The target is the BRCT domain of human microcephalin: MAAPILKDVVAYVEVWSSNGTENYSKTFTTQLVDMGAKVSKTFNKQVTHVIFKDGYQSTWDKAQKRGVKLVSVLWVEKCRTAGAHIDESLFPA

The starting antibody Fv, with VH and VL each numbered sequentially, is: VH: EVQLVQSGAEVKKPGESLKISCKGSGYNFAKYYIGWVRQMPGKGLEWMGIIDPHESDTRYSPSFQGQVTISADKSITTAYLQWSSLKASDTAMYYCARVKMTYSRNLFDLWGQGTLVTVSS VL: DIVMTQTPLSSPVTLGQPASISCRSSQSLLHSYGKQALSWLQQRPGQPPRLLIYEASARASGVPDRFSGSGAGTDFTLKISRVEAEDVGVYYCMQSLKEPPTFGGGTKVEIK

The two are predicted to dock like this:
Amino acid sequence: MAAPILKDVVAYVEVWSSNGTENYSKTFTTQLVDMGAKVSKTFNKQVTHVIFKDGYQSTWDKAQKRGVKLVSVLWVEKCRTAGAHIDESLFPA
Amino acid sequence: EVQLVQSGAEVKKPGESLKISCKGSGYNFAKYYIGWVRQMPGKGLEWMGIIDPHESDTRYSPSFQGQVTISADKSITTAYLQWSSLKASDTAMYYCARVKMTYSRNLFDLWGQGTLVTVSS
Amino acid sequence: DIVMTQTPLSSPVTLGQPASISCRSSQSLLHSYGKQALSWLQQRPGQPPRLLIYEASARASGVPDRFSGSGAGTDFTLKISRVEAEDVGVYYCMQSLKEPPTFGGGTKVEIK
């Protein structure tokens, strides 16, 4: 088994196309789980990371107020290609 | 095309009610907040308040709390600003704007064309 | 509320010459994530406001590179490197660090 580079991550994923017609959250969920993250279906108190693109502004606002890491989809891709837990601050949502 | 289209100009008398609209199109309306901004004749810009159309959560500037009502109907992608009893001092241009949250918060990246409200006897 | 003070109130400029607009806030606009919560808006005559600059220095989509923003903390500047006729209008700074967001009083740029 590959090393679980995101083993301490509890993610909530809200990734949509810009026009709102396609929900890409499942694709990123699969990638995050493959890297050892847990993915929550709800934005609960256990969530450490929100993966965000064109999601609900209330989700963004709540994550910001709680101090949860708000990251772009590029953070997920960079973690995957590097095989390492990349600094979240390099890829803010 | 992504746009906010506001209802037409209004000429009203003091004491009358009014509800003006701001219709969003070309994007997922419920995902973004809508803010309202007043511009009195020859003056600058004033933030009036903001609504989350998804959760119907509304917040007002202290200067406008109790003076207006902000609402939205996400099923028709429309936000509203309304007065129960207009005053002559309500004469102004009113803009709606889409609010996109960033690390700098409240980014007003899309503006409606404005609705001129004239209140005179 | 955060008070935003703009200077000058009016900036008459010869075509092709630079313009510089100052905005000062009553408290730092630095967000805990390291971004400045300061935007610049342009309002051409008879038009709604248009976002020019966000995060103090980032140009919004479609904004020409003759517009540049700088500054941090409490002092911010908008510069137009070579003023064109289409740049006539009123420019506002706006803080979005704390609610309510507040605007500067505006600076009118006009051709002399």

All structures and effects described here are predictions from a structural model, unverified by experiment.

The first trial, VH p.Tyr32Arg, renders the binder stickier toward the target in the model. VH Tyr32 hydrogen-bonds to target Asp54 and rests against Gln57, whereas the arginine finds no lasting partner. The benefit may be indirect: among other shifts, VH Asn28 now bonds to the backbone of target Gly20, and the VH Thr102 backbone to target Trp60. This variant becomes the parent, the design on which further mutations are made.

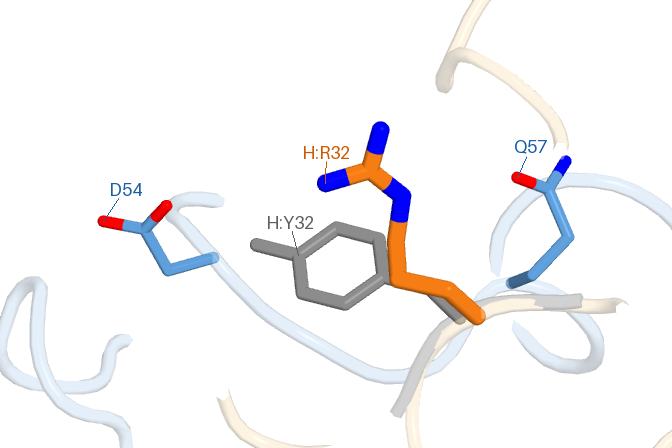
VH p.Tyr32Arg, with the old side chain gray, the new one orange, and target Asp54 and Gln57 blue. Each close-up shows one of several predicted models, with close polar atoms joined by dashes; the description keeps to bonds found in a majority of the models.

Against that parent, VH p.Val99Thr with VH p.Met101Pro is predicted to bind better. Threonine is about the size of valine but carries a hydroxyl, and it turns a glancing contact with target Gln57 into a hydrogen bond. Proline gives up methionine's contact with target Phe52 but stays against Gln57 and Trp60, and may stiffen CDR-H3. Both mutations are carried forward.

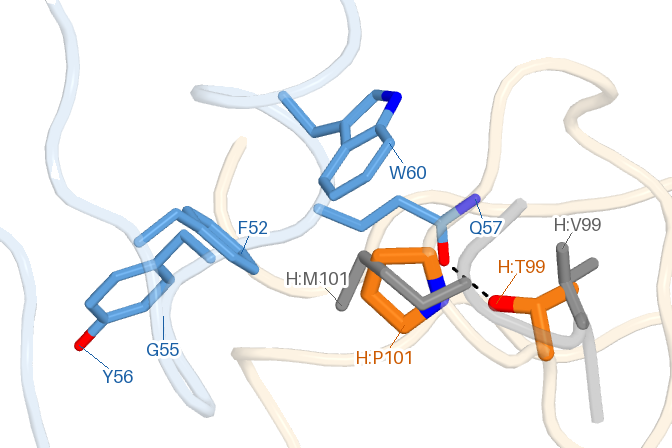
VH p.Val99Thr and p.Met101Pro with target Phe52, Gln57 and Trp60.

The next change is VL p.Tyr33His, and the modelled hold on the target is neither tighter nor looser. The tyrosine lies against target Gln64, which the smaller ring only brushes, suggesting that this contact contributes little. The parent stays.

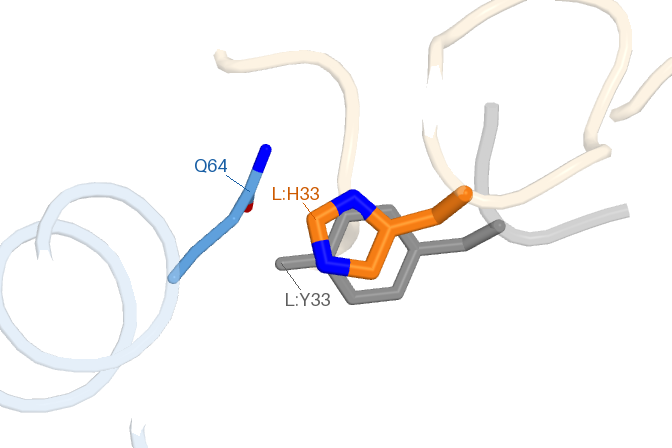
VL p.Tyr33His with target Gln64.

In the computed complex, the VH p.Tyr33Ser variant binds far less favorably than the parent. This CDR-H1 tyrosine lies across Gln57, Ser58 and Asp61 on a target helix and hydrogen-bonds to Asp61. Serine keeps a hydroxyl but appears too short to reach any of them. The backbone bond between nearby VH Lys31 and target Gln57 also goes, and the mutation is dropped.

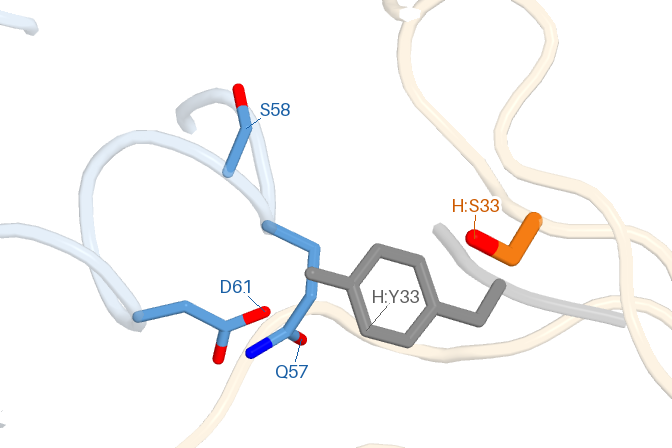
VH p.Tyr33Ser with target Gln57, Ser58 and Asp61.

Put simply, VH p.Tyr103Val with VL p.His31Ser is expected to leave the binder sticking much as before. Valine only grazes target Trp60 and Gln64, where the tyrosine packs, and serine loses the histidine's hydrogen bond to Gln64. New bonds from VH Tyr33 and VH Glu55 to target Ser58 may compensate. Neither mutation is kept.

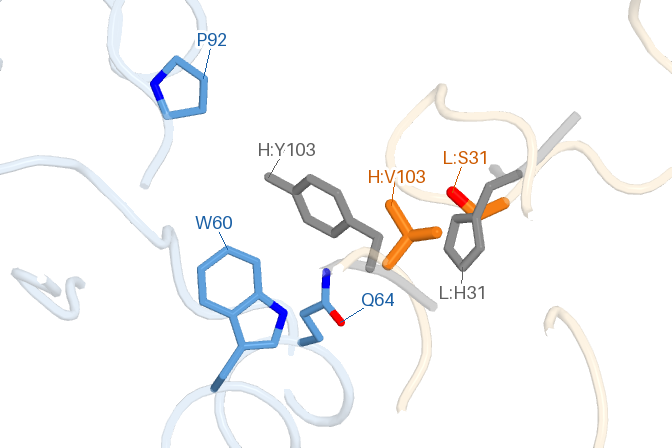
VH p.Tyr103Val and VL p.His31Ser with target Trp60, Gln64 and Pro92.

When the binder is modified by VH p.Lys31Phe, its predicted affinity holds steady. Phenylalanine loses lysine's hydrogen bond to the target Asp54 backbone, but covers the same Trp16, Gly55 and Tyr56 and preserves the backbone bond with Gln57. A positive charge seems unnecessary here, and the parent is unchanged.

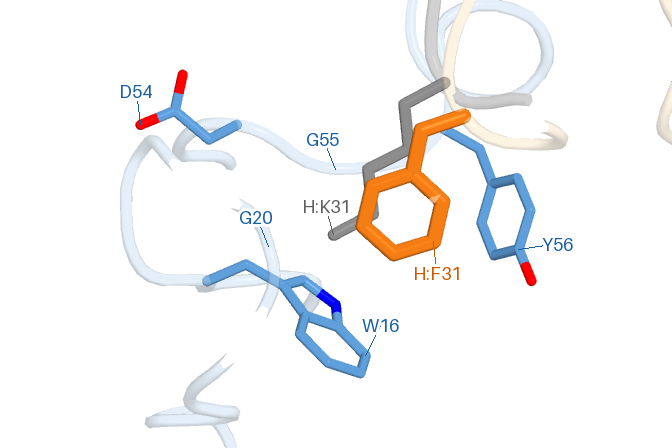
VH p.Lys31Phe with target Trp16, Asp54, Gly55 and Tyr56.

In the model, VH p.Pro101Leu makes the binder no more or less sticky. Leucine adds target Phe52 and Asp54 to proline's contacts with Gln57 and Trp60. However, CDR-H3 loses hydrogen bonds, including that from VH Thr99 to target Gln57, which may cancel the extra packing. Proline stays.

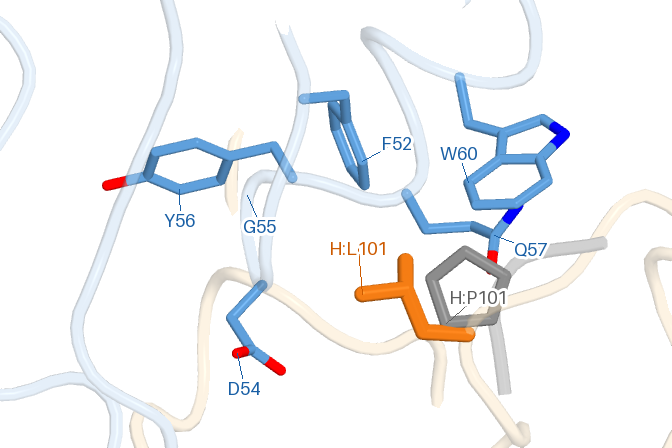
VH p.Pro101Leu with target Phe52, Asp54, Gln57 and Trp60.

Compared with the parent, VH p.Tyr33Leu with VH p.Tyr103Gln is predicted to be far worse. VH Leu33 touches target Gln57 but loses Ser58 and Asp61, and has no hydroxyl to offer the aspartate. VH Gln103 keeps target Trp60 but loses Gln64. The earlier serine result makes VH 33 the likelier cause, though this trial cannot separate the mutations. Both are dropped.

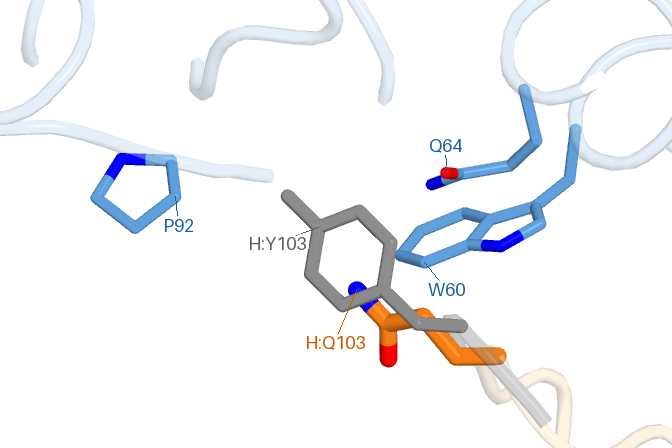
VH p.Tyr103Gln with target Trp60, Gln64 and Pro92.

With the change VH p.Arg105Gln, the computed hold is slightly tighter. Arginine's salt bridge with target Asp61 gives way to simple packing, while the backbone bond to target Gln57 remains. The contacts do not explain the small gain. This variant becomes the parent.

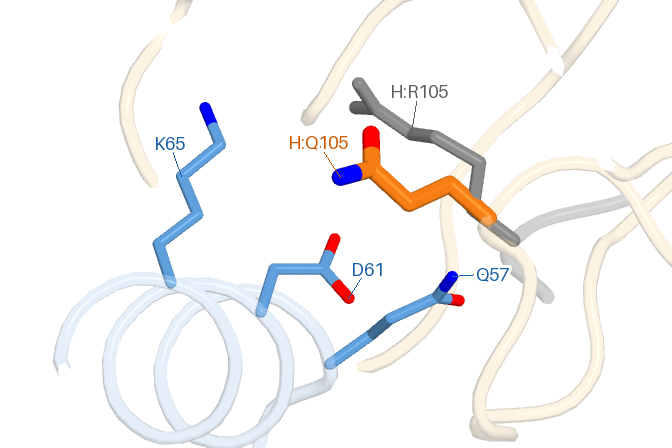
VH p.Arg105Gln with target Gln57, Asp61 and Lys65.

In the modelled complex, the variant with VH p.Tyr103Ser and VH p.Gln105Asn binds less favorably than the parent. Both side chains shrink: serine no longer reaches target Trp60, and asparagine only skims target Gln57 and Asp61, without the backbone bond to Gln57. CDR-H3 probably sits less snugly on the helix, and the pair is discarded.

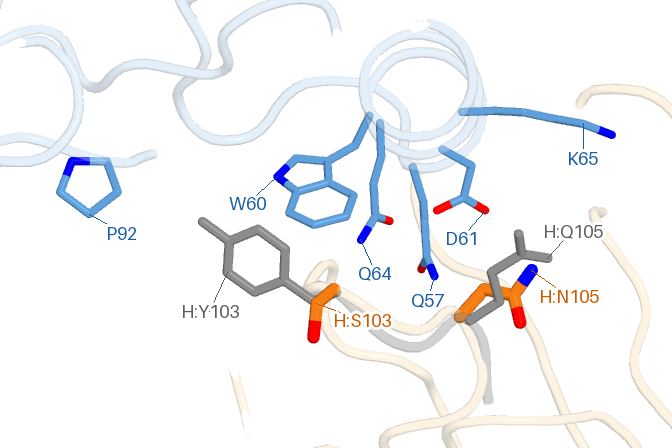
VH p.Tyr103Ser and p.Gln105Asn with target Gln57, Trp60, Asp61 and Gln64.

Together, VH p.Tyr103Trp and VL p.Ser32Ile are expected to make the binder stick less tightly. Tryptophan retains the backbone bond to target Gln64 but, despite its size, loses the tyrosine's packing against Trp60. VL 32 makes no lasting contact in either form, though neighboring VL His31 loses its bond to target Gln64. Either mutation could be responsible, and neither is kept.

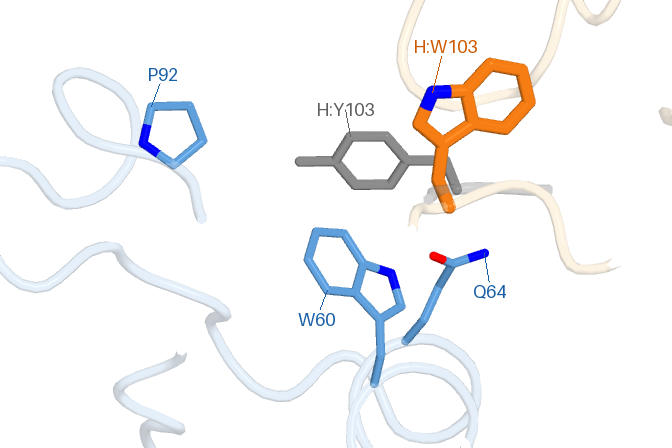
VH p.Tyr103Trp with target Trp60, Gln64 and Pro92.

When VH p.Thr99Val and VH p.Pro101Met restore the starting residues, predicted affinity falls. Valine rests against target Gln57, but its side chain cannot hydrogen-bond to it. Methionine regains target Phe52, while VH Tyr103 comes off target Trp60. This agrees with the second trial, and the threonine and proline remain.

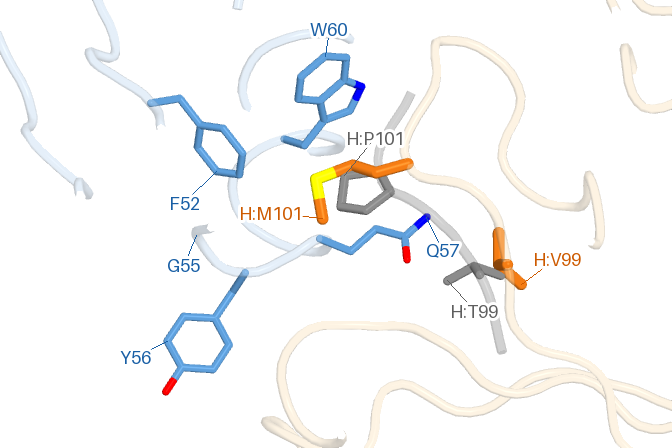
VH p.Thr99Val and p.Pro101Met with target Phe52, Gln57 and Trp60.

In the model, VH p.His54Leu with VH p.Pro101Ser renders the binder less sticky. Leucine meets target Tyr56 as histidine does. Serine exchanges proline's packing against target Gln57 and Trp60 for a bond to the Gly55 backbone, and VH Thr99 loses its bond to target Gln57. These changes point toward VH 101 without proving it responsible. The parent stays.

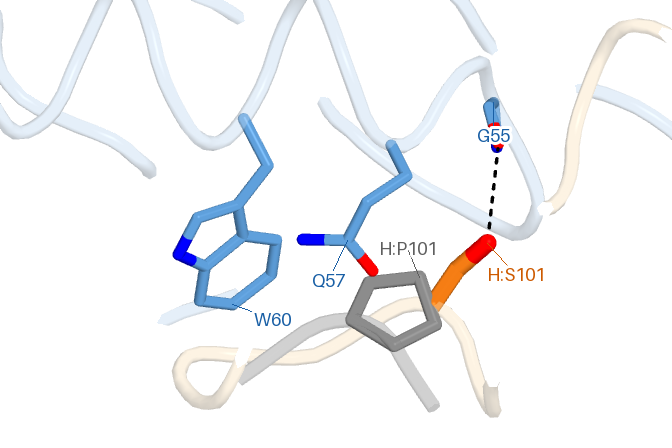
VH p.Pro101Ser with target Gly55, Gln57 and Trp60.

Set against the parent, VH p.Lys100Arg with VH p.Gln105Arg is computed to be about equivalent. Either residue at VH 100 only grazes target Gln57. VH Arg105 recovers the salt bridge with target Asp61 but loses the backbone bond to Gln57, so the charge pair again brings no evident advantage. Neither mutation is adopted.

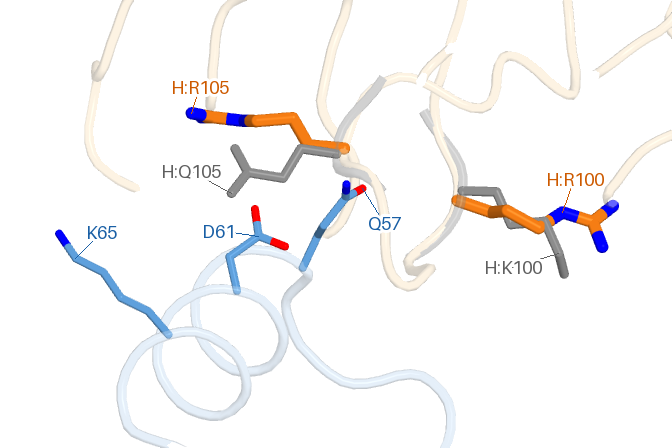
VH p.Lys100Arg and p.Gln105Arg with target Gln57, Asp61 and Lys65.

The change VH p.Gln105His leaves the predicted hold neither tighter nor looser. Histidine keeps glutamine's contacts and adds a hydrogen bond to target Asp61. Meanwhile VL His31 and VL Tyr33 let go of target Gln64, possibly offsetting the new bond. Glutamine stays.

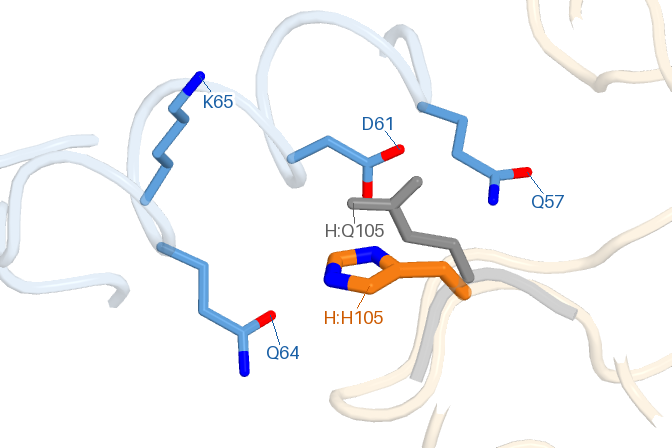
VH p.Gln105His with target Gln57, Asp61 and Gln64.

In the computed complex, the VH p.Lys31Val variant binds about as favorably as the parent. The shorter valine loses target Trp16 and the bond to Asp54, but keeps Gly55, Tyr56 and the backbone bond with Gln57. The main chain may matter more than the side chain here. The mutation is not carried forward.

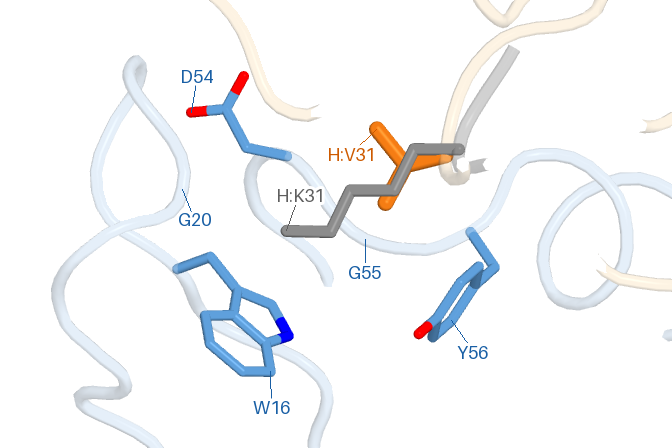
VH p.Lys31Val with target Trp16, Asp54, Gly55 and Tyr56.

On its own, VH p.Pro101Met is expected to make the binder stick less tightly. Methionine adds target Phe52 and Tyr56 to proline's contacts, yet VH Thr102 loses its backbone bond to target Trp60, and VH Tyr103 its packing on Trp60 and its bond to Gln64. Proline is thus favored over methionine with VH Thr99 held constant, perhaps because it positions its neighbors better. It is retained.

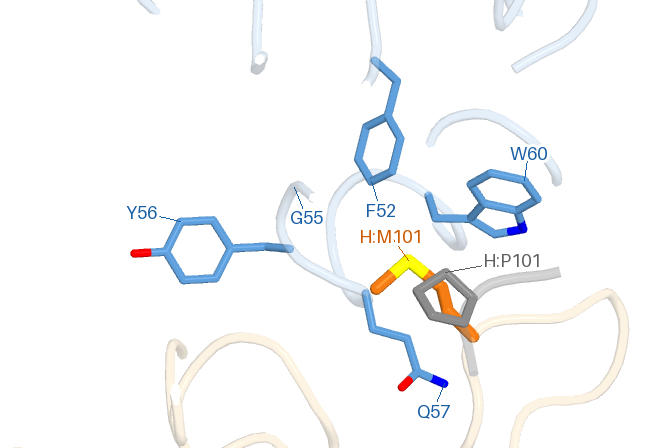
VH p.Pro101Met with target Phe52, Tyr56, Gln57 and Trp60.

With VH p.Lys31Ala and VL p.Tyr33Leu, modelled affinity holds steady. Of lysine's contacts, alanine keeps only target Tyr56 and the backbone bond with Gln57, although VH Asn28 takes up packing against target Trp16. Leucine trades the tyrosine's packing on target Gln64 for faint contact with Trp60 and Gln64. Both positions again look tolerant, and the parent stands.

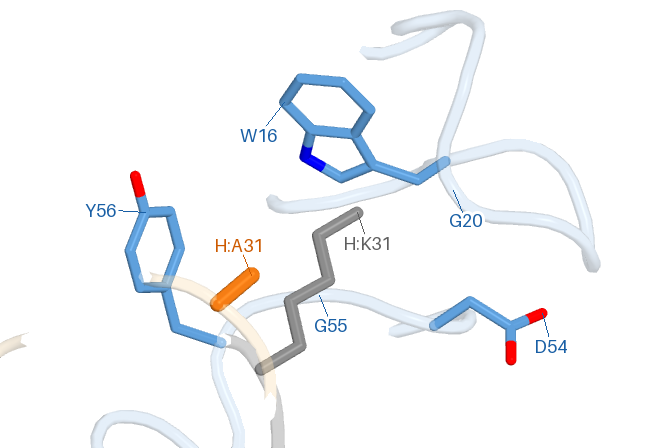
VH p.Lys31Ala with target Trp16, Asp54, Gly55 and Tyr56.

In the model, VH p.Tyr103Trp with VH p.Gln105Gly renders the binder far stickier. Where tyrosine packs only against target Trp60, the larger indole spreads over Trp60, Gln64, Leu70 and Pro92, and the residue hydrogen-bonds to the Ala93 backbone. Glycine gives up glutamine's contacts, but VH Asn106 now bonds to target Gln57. Tryptophan makes no such packing in the earlier trial with VH Gln105 and VL Ile32, so glycine may supply the room or flexibility to seat it, although neither mutation is tested alone. Both are kept.

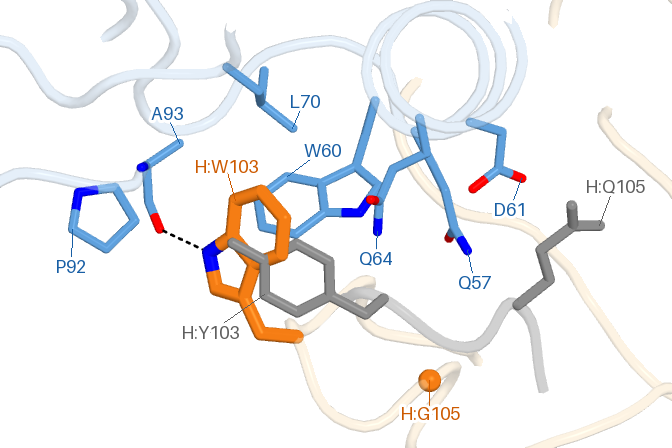
VH p.Tyr103Trp and p.Gln105Gly with target Trp60, Gln64, Leu70, Pro92 and Ala93.

The best design carries VH p.Tyr32Arg, p.Val99Thr, p.Met101Pro, p.Tyr103Trp and p.Arg105Gly, and is predicted to bind far better than the start, with a confidently modelled interface. Its sequence is: VH: EVQLVQSGAEVKKPGESLKISCKGSGYNFAKRYIGWVRQMPGKGLEWMGIIDPHESDTRYSPSFQGQVTISADKSITTAYLQWSSLKASDTAMYYCARTKPTWSGNLFDLWGQGTLVTVSS VL: DIVMTQTPLSSPVTLGQPASISCRSSQSLLHSYGKQALSWLQQRPGQPPRLLIYEASARASGVPDRFSGSGAGTDFTLKISRVEAEDVGVYYCMQSLKEPPTFGGGTKVEIK

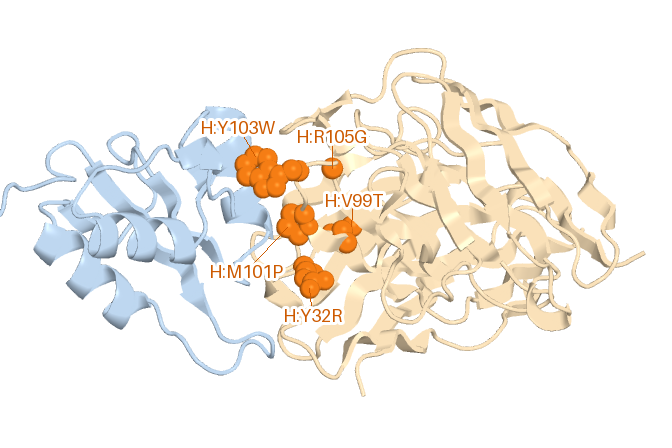
The final complex, with the target pale blue, the binder pale orange and side chains that differ from the start as orange spheres.

The predictions favor a binder that grips the target helix from Gln57 to Gln64, mainly through VH. They favor tyrosine at VH 33, where it covers target Gln57 and Ser58 and bonds to Asp61. In CDR-H3 they favor a small hydrogen-bonding threonine at VH 99, facing target Gln57, together with a compact, nonpolar proline at VH 101 against Gln57 and Trp60; leucine is tolerated in place of the proline. The largest gain comes from tryptophan at VH 103 paired with glycine at VH 105, which extends the interface to target Leu70, Pro92 and Ala93.

VH 31 accepts varied side chains, all of which preserve its backbone bond with target Gln57, and VL 33 is tolerant in the parents tested. The predictions argue against smaller, nonaromatic residues at VH 33 and against methionine, and probably serine, at VH 101. They also disfavor shortening VH 103 and VH 105 together, and give no reason to pursue a salt bridge from VH 105 to target Asp61.